# Editing a minibinder against a lipid-transfer protein

The target is non-specific lipid-transfer protein-like 1 from Syrphini, possibly one domain of it: MNSQVIIEKIMEKMQAVDPAERTIFVIYQFHFTKADGTPSKSFVFDLKDLKIYEGTTDKADGEVTIIDEDFYALVSKKMSLDEYIASGKAKMSGNVSDLKKLVEKYHI

The starting design is a 67-residue minibinder: SMERLLEQLGEMAMLAFIIKLARNGDDEDDEEDIDDILEEAIEIARRLLEKYERAMEEERRRRRRRQ

Modelled complex:
Amino acid sequence: MNSQVIIEKIMEKMQAVDPAERTIFVIYQFHFTKADGTPSKSFVFDLKDLKIYEGTTDKADGEVTIIDEDFYALVSKKMSLDEYIASGKAKMSGNVSDLKKLVEKYHI
Amino acid sequence: SMERLLEQLGEMAMLAFIIKLARNGDDEDDEEDIDDILEEAIEIARRLLEKYERAMEEERRRRRRRQ
């Protein structure tokens, strides 16, 4: 998996975080795939315990599926999020109208 | 709760967050703490979702005009 080094870099950054400064606590499930959609590796980004590990969890607050090569390109600045969405590869779960209401309510 | 907010913001906010976290400190910019990175990622995701919704609306208009 090409993005393995990126995952390890993020693990390192999470270890340096001061827990007392955080106000946001979520667990996110990431599924990386090959370009043809076949599974590669899955990781749990645990922002409650500030750890990342390979595997799956039933406690995730959200879930993302993304092609490994696309994730690598996004992090490496070879592709922007605008380009990723325009390509039609971005999957959006949930209700977009409700999402906009929440963002407006909390001035995010 | 903030957890519900992130859940409602969907996959794009978390993707933007992880990308910004991976890039944090790579450039000459000052290093940011994790909550600030997340707030910025949520704002980026909100702008992108608004652009996406407008693009989908315009495409639906074009399809109706072809009929």
């Amino acid at each position: 998996m090409n993005s393995q080094v990126i995952i390890e870099k993020i693990m390192e950054k999470m270890q340096a975080v001061d827990p007392a400064e955080r106000t946001i606590f979520v667990i996110y499930q990431f599924h990386f795939t090959k370009a043809d959609g076949t599974p590669s590796k899955s990781f749990v980004f645990d922002l409650k315990d500030l750890k990342i590990y390979e595997g799956t969890t039933d406690k995730a607050d959200g879930e993302v599926t993304i092609i490994d090569e696309d994730f690598y390109a996004l992090v490496s600045k070879k592709m922007s999020l605008d380009e990723y969405i325009a390509s039609g590869k971005a999957k959006m779960s949930g209700n977009v109208s409700d999402l906009k209401k929440l963002v407006e309510k909390y001035h995010i | 709760s903030m957890e519900r907010l992130l859940e409602q913001l969907g996959e794009m906010a978390m993707l933007a967050f992880i990308i910004k976290l991976a890039r944090n400190g790579d450039d000459e910019d000052d290093e940011e703490d994790i909550d600030d990175i997340l707030e910025e990622a949520i704002e980026i995701a909100r702008r992108l979702l608004e652009k996406y919704e407008r693009a989908m609306e315009e495409e639906r208009r074009r399809r109706r005009r072809r009929q």

The target's site combines strand residues such as Tyr28, Phe30 and Met92 with helical ones such as Leu74, Leu81 and Ile85, and it includes both acids and lysines. The binder meets it with two helices. Structures and outcomes alike are computed, not measured, with each effect judged by comparing predicted complexes.

## Trial 1

Q: Does M14L/L15F/E31D weaken the interaction with the target?

A: No, the predicted interaction tightens, and this becomes the current lead. On the binder's first helix, Phe15 keeps Leu15's contacts with target Ile66, Leu81 and Tyr84 and adds others, including Val64, Ala90 and Met92. The larger ring plausibly fills this nonpolar pocket better. Leu14 trades target Phe30 for Val26, while loop position 31 makes no lasting contact. The pose also shifts, so no single edit gets the credit.

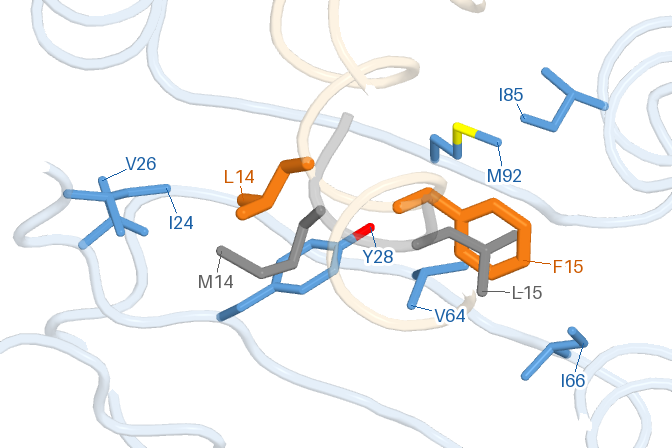
L15F and M14L near target Val26, Tyr28, Ile66 and Met92, with old side chains gray, new ones orange and target residues blue. These views use one predicted model apiece and draw its polar contacts as dashes; the text counts only contacts that most of the models share.

## Trial 2

Q: True or false: L48V would outperform the current lead.

A: True, it is predicted to bind better, and it is kept. On the second helix, Leu48 touches target Ile85, whereas Val48 also meets Asp82 and Ala86. The shorter side chain may let the two helical surfaces sit closer.

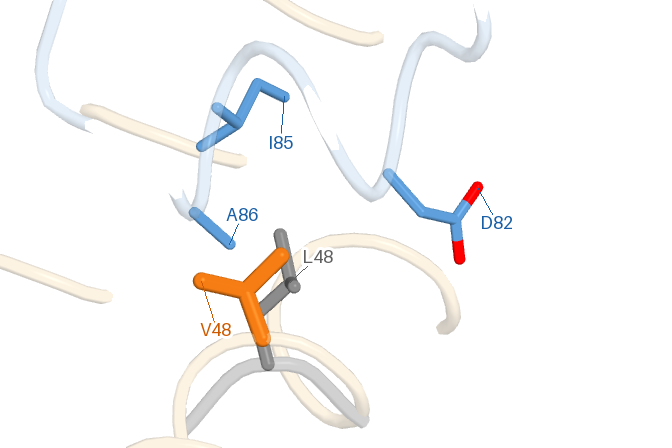
L48V beside target Asp82, Ile85 and Ala86.

## Trial 3

Q: If we swap in E7P/I18T/I44P, does the binder hold on any differently?

A: Yes, it loses hold in the model, so the lead stays. Pro7 gives up Glu7's salt bridge to target Lys100, and Pro44 loses Ile44's contacts with target Leu81 and Asp82. Thr18 hydrogen-bonds to target Tyr28 but brings a polar group among aromatic rings. Both prolines may also distort their helices.

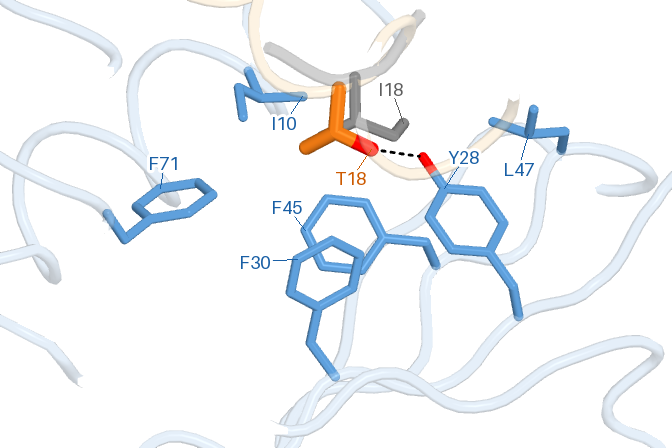
I18T among target Tyr28, Phe30, Phe45 and Phe71.

## Trial 4

Q: Does F15Y/L21I/I42V weaken the interaction?

A: Yes, the predicted loss is large, and the variant is dropped. No reliable pose emerges, so its contacts are unknown. Tyr15 might force a hydroxyl into Phe15's nonpolar pocket. However, the edits also alter binder Leu21, which rests on target Ile10 and Met14, and binder Ile42, which rests on target Tyr106.

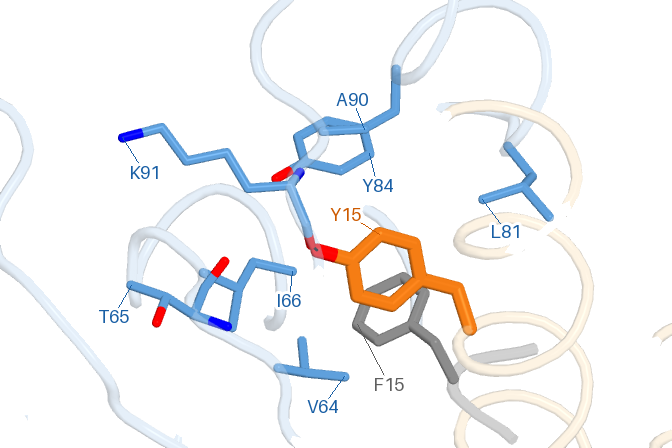
F15Y with target Val64, Ile66, Tyr84 and Ala90.

## Trial 5

Q: True or false: E11G/A16G/I18M would outperform the current lead.

A: False, it is expected to underperform and is set aside. Gly11 only grazes target Met92 and Ser93, where Glu11 rests, and position 16 stays marginal. Met18 keeps Ile18's aromatic neighbours and adds target Ile10. Two new glycines may loosen the first helix.

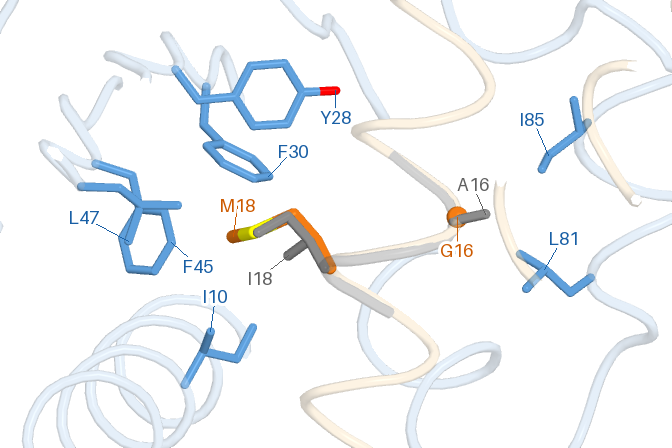
I18M and A16G near target Tyr28, Phe30, Phe45 and Ile85.

## Trial 6

Q: With E11D/R23Q/D27R, does the binder hold on any differently?

A: Yes, its modelled grip weakens, and the lead stands. Binder Arg23 hydrogen-bonds to the backbone of target Leu74 and Met79, while Gln23 reaches only Leu74. In the loop, Arg27 forfeits Asp27's salt bridge to target Lys77. These losses may outweigh Asp11's new hydrogen bond to the backbone of target Gly94.

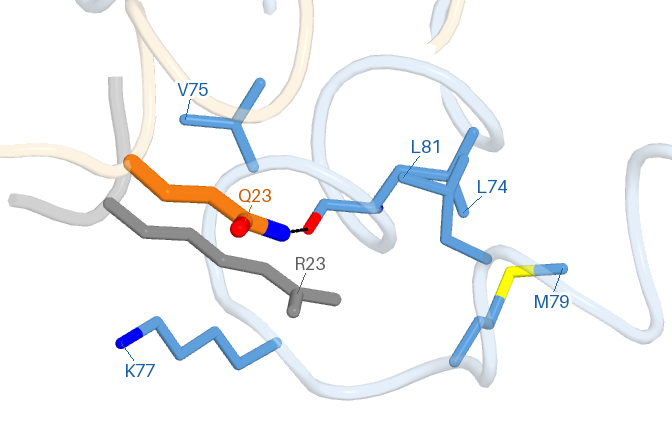
R23Q beside target Leu74, Val75, Lys77 and Met79.

## Trial 7

Q: Does E39R/E43R/K51R weaken the interaction?

A: No, the computed interaction strengthens, and all three second-helix edits carry forward. Arg51 forms a salt bridge with target Glu83, which Lys51 only brushes. Arg39 keeps Glu39's contact with target Tyr106, and Arg43 edges toward target Ile108. Added positive charge may suit the nearby acidic groups, though the edits are not tested separately.

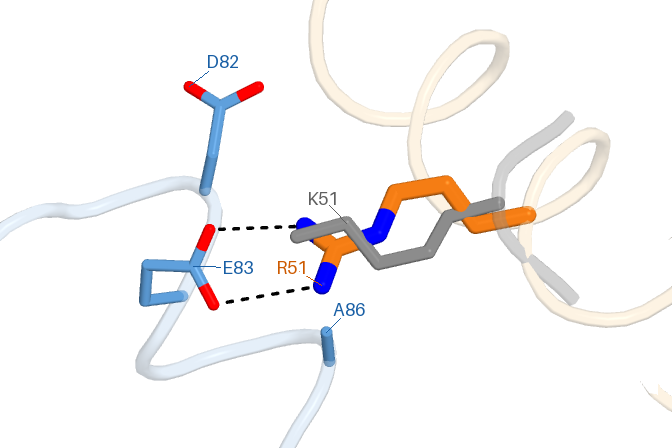
K51R facing target Asp82, Glu83 and Ala86.

## Trial 8

Q: True or false: E11K would outperform the current lead.

A: False, the two are predicted to tie, so Glu11 stays. Both side chains lie against target Met92 and Ser93, and lysine adds Gly94. Charge apparently matters little here, perhaps because either residue offers a similar hydrocarbon stem.

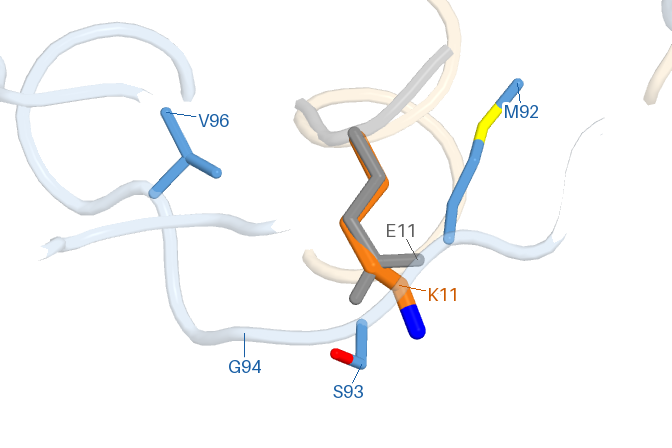
E11K next to target Met92, Ser93 and Gly94.

## Trial 9

Q: If we swap in G10P/I19V/G25A, does the binder hold on any differently?

A: Not really; the prediction is about the same, and nothing is adopted. Val19 retains Ile19's contacts with target Phe71, Leu74 and Leu81. Pro10 settles against target Leu99 and Lys100, and Ala25 against target Lys9 and Lys13, where the glycines hardly register. The added contacts bring no net gain, possibly because proline strains the helix.

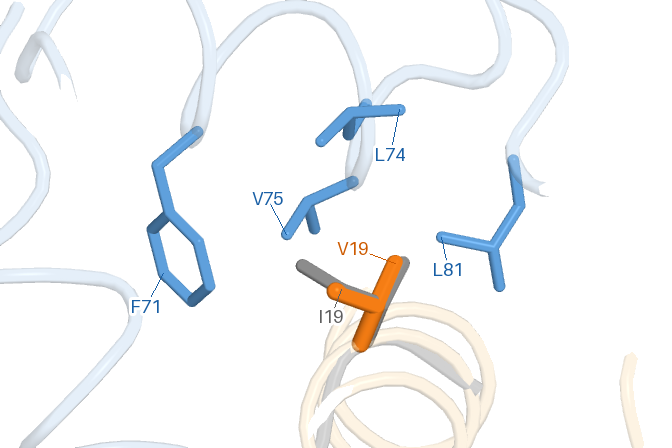
I19V among target Phe71, Leu74, Val75 and Leu81.

## Trial 10

Q: Does R23M weaken the interaction?

A: Yes, the predicted interaction is far weaker, with no dependable pose, and Arg23 stays. Arginine lies along target Val75 and Lys77 while donating hydrogen bonds to the target backbone. Methionine has a long stem but no side-chain donor, which suggests that this polar anchoring matters.

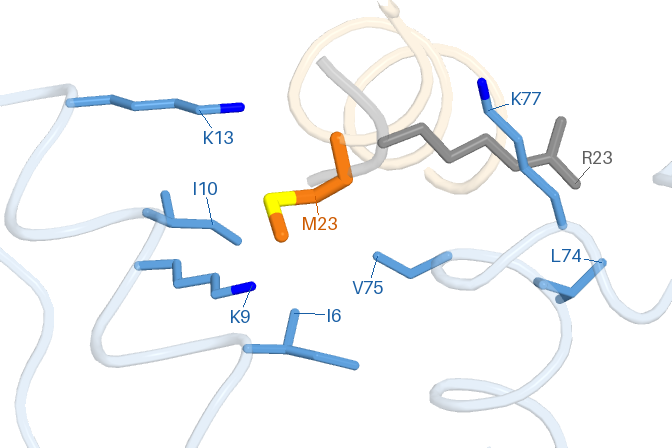
R23M with target Leu74, Val75 and Lys77.

## Trial 11

Q: True or false: L14F/I19P/K20I would outperform the current lead.

A: False, it is expected to do far worse and is discarded. The model cannot place it with confidence. Pro19 probably disrupts the helix where Ile19 meets target Phe71, Leu74 and Leu81. Phe14 might also crowd Leu14's space by target Val26 and Tyr28, whereas binder Lys20 has little contact to lose.

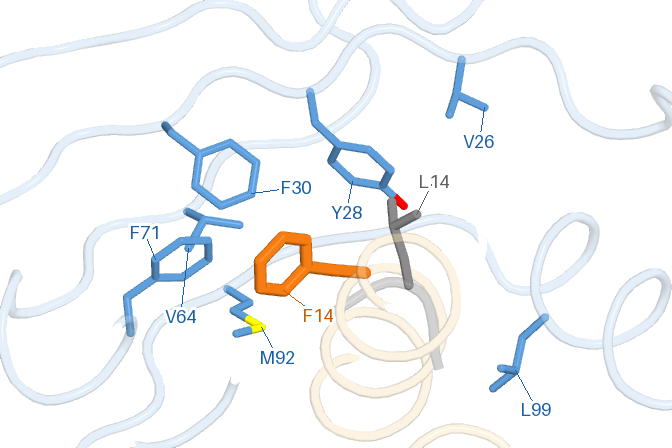
L14F near target Val26, Tyr28, Phe30 and Leu99.

## Trial 12

Q: With G25A/I34L/I44V, does the binder hold on any differently?

A: Yes, it holds on better in the model and becomes the current lead. Ala25 nestles against target Lys9, Ile10 and Lys13, where Gly25 only skims Lys13. Val44 adds target Leu81 to Ile44's contact with Asp82, and Leu34 keeps target Val17. Small nonpolar groups plausibly fit these spots well, but G25A is also part of the tie in trial 9, so credit remains uncertain.

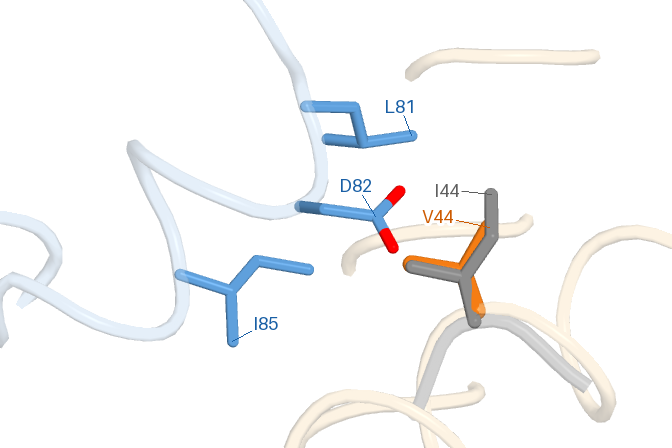
I44V beside target Leu81, Asp82 and Ile85.

## Trial 13

Q: Does E11K/I19V/A22G weaken the interaction?

A: No, the predicted interaction is essentially unaffected, and the lead is retained. Lys11 keeps Glu11's partners, and Val19 adds target Val75 to those of Ile19. Gly22 loses most of Ala22's contact with target Ile10 and Val75, so that methyl group seems dispensable in this combination.

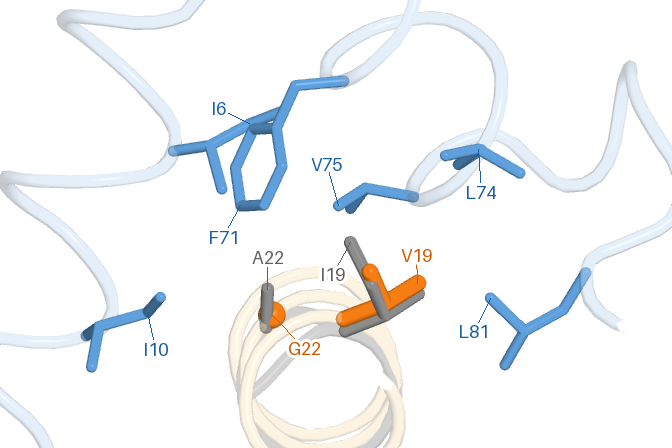
I19V and A22G near target Ile10, Phe71, Leu74 and Val75.

## Trial 14

Q: True or false: E7D/L14E/L38V would outperform the current lead.

A: False, it is predicted to underperform and is not kept. Glu14 hydrogen-bonds to target Tyr28 but loses Val26 and places a charge beside target Met92, Val96 and Leu99, which is probably costly. The shorter Asp7 scarcely reaches Glu7's partner, target Lys100, and Val38 trades target Ile24 for Leu102.

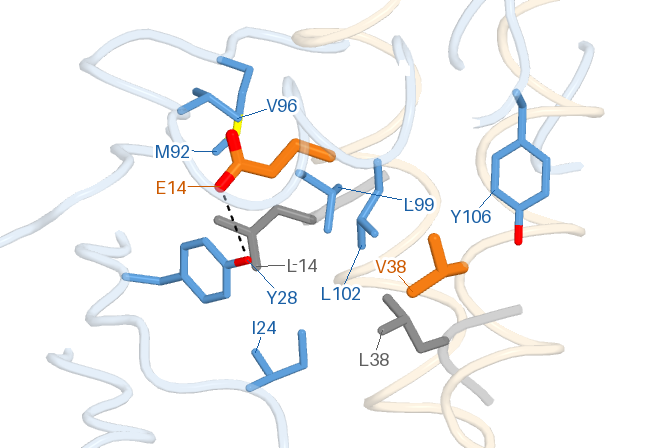
L14E and L38V with target Tyr28, Leu99, Leu102 and Tyr106.

## Trial 15

Q: If we swap in L14M/N24S/D26V, does the binder hold on any differently?

A: Not really; computed binding is much as before, so the lead stays. Met14 covers Leu14's contacts and adds target Ile24, while Ser24 preserves Asn24's hydrogen bond to target Lys13. Val26 exchanges Asp26's salt bridge to target Lys9 for nonpolar contact with target Ile6, Lys9 and Val75, perhaps an even trade.

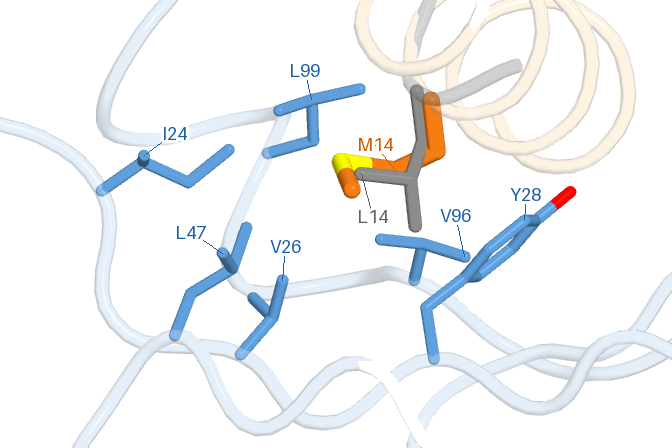
L14M among target Ile24, Val26, Tyr28 and Leu99.

## Trial 16

Q: Does A16Y/L38P/R51E weaken the interaction?

A: Yes, the predicted weakening is large, and the variant is rejected. Glu51 loses Arg51's salt bridge and may be repelled by target Glu83. Pro38 still touches target Ile24 and Tyr106 but could bend the second helix. Tyr16 makes fuller contact with target Leu81 and Ile85 than Ala16 does, which does not rescue the combination.

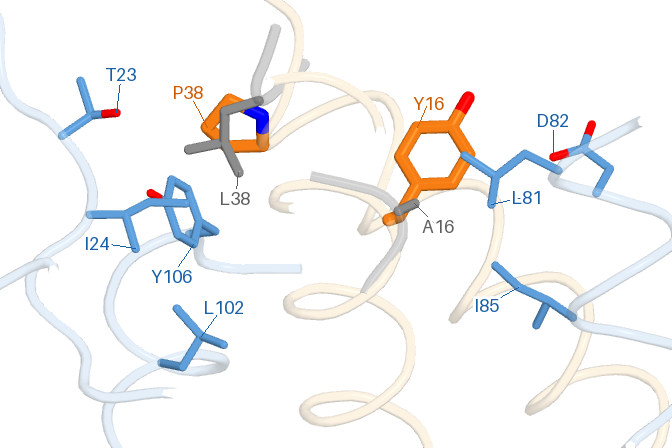
L38P and A16Y near target Ile24, Leu81, Ile85 and Tyr106.

## What this target wants

The best design comes from trial 12 and carries M14L/L15F/G25A/E31D/I34L/E39R/E43R/I44V/L48V/K51R. It is predicted to bind far better than the start, with a confidently modelled interface.

Its sequence is: SMERLLEQLGEMALFAFIIKLARNADDEDDDEDLDDILREAIRVARRVLERYERAMEEERRRRRRRQ

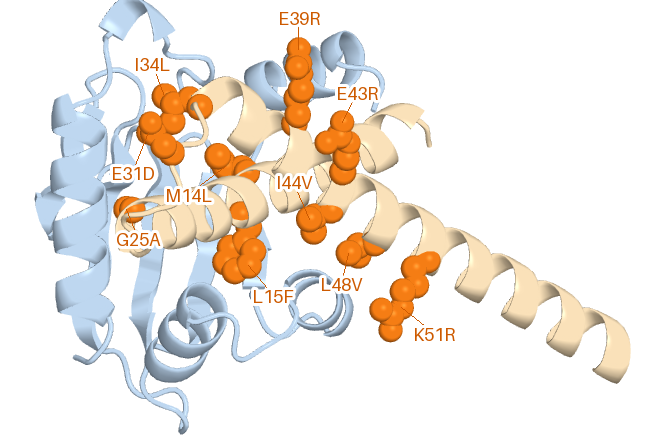
The whole final complex, with the target pale blue, the binder pale orange and side chains that differ from the start as orange spheres.

On the binder's first helix, the predictions favor a nonpolar core: leucine or methionine at 14, phenylalanine at 15 in the pocket around target Ile66 and Met92, isoleucine at 18 against the target's aromatic rings, and isoleucine or valine at 19. Arg23 appears to anchor this helix to the target backbone, while position 11 accepts either glutamate or lysine.

On the second helix, they favor compact valines at 44 and 48 against the target's Leu81 to Ala86 stretch, and arginine at 51 facing target Glu83. Only the edits at 11, 23 and 48 are tested alone, so the other preferences are less certain.

The predictions argue against methionine at 23 and, more tentatively, against polar groups in the nonpolar core, an acid at 51, and prolines in the helices at 7, 19, 38 or 44.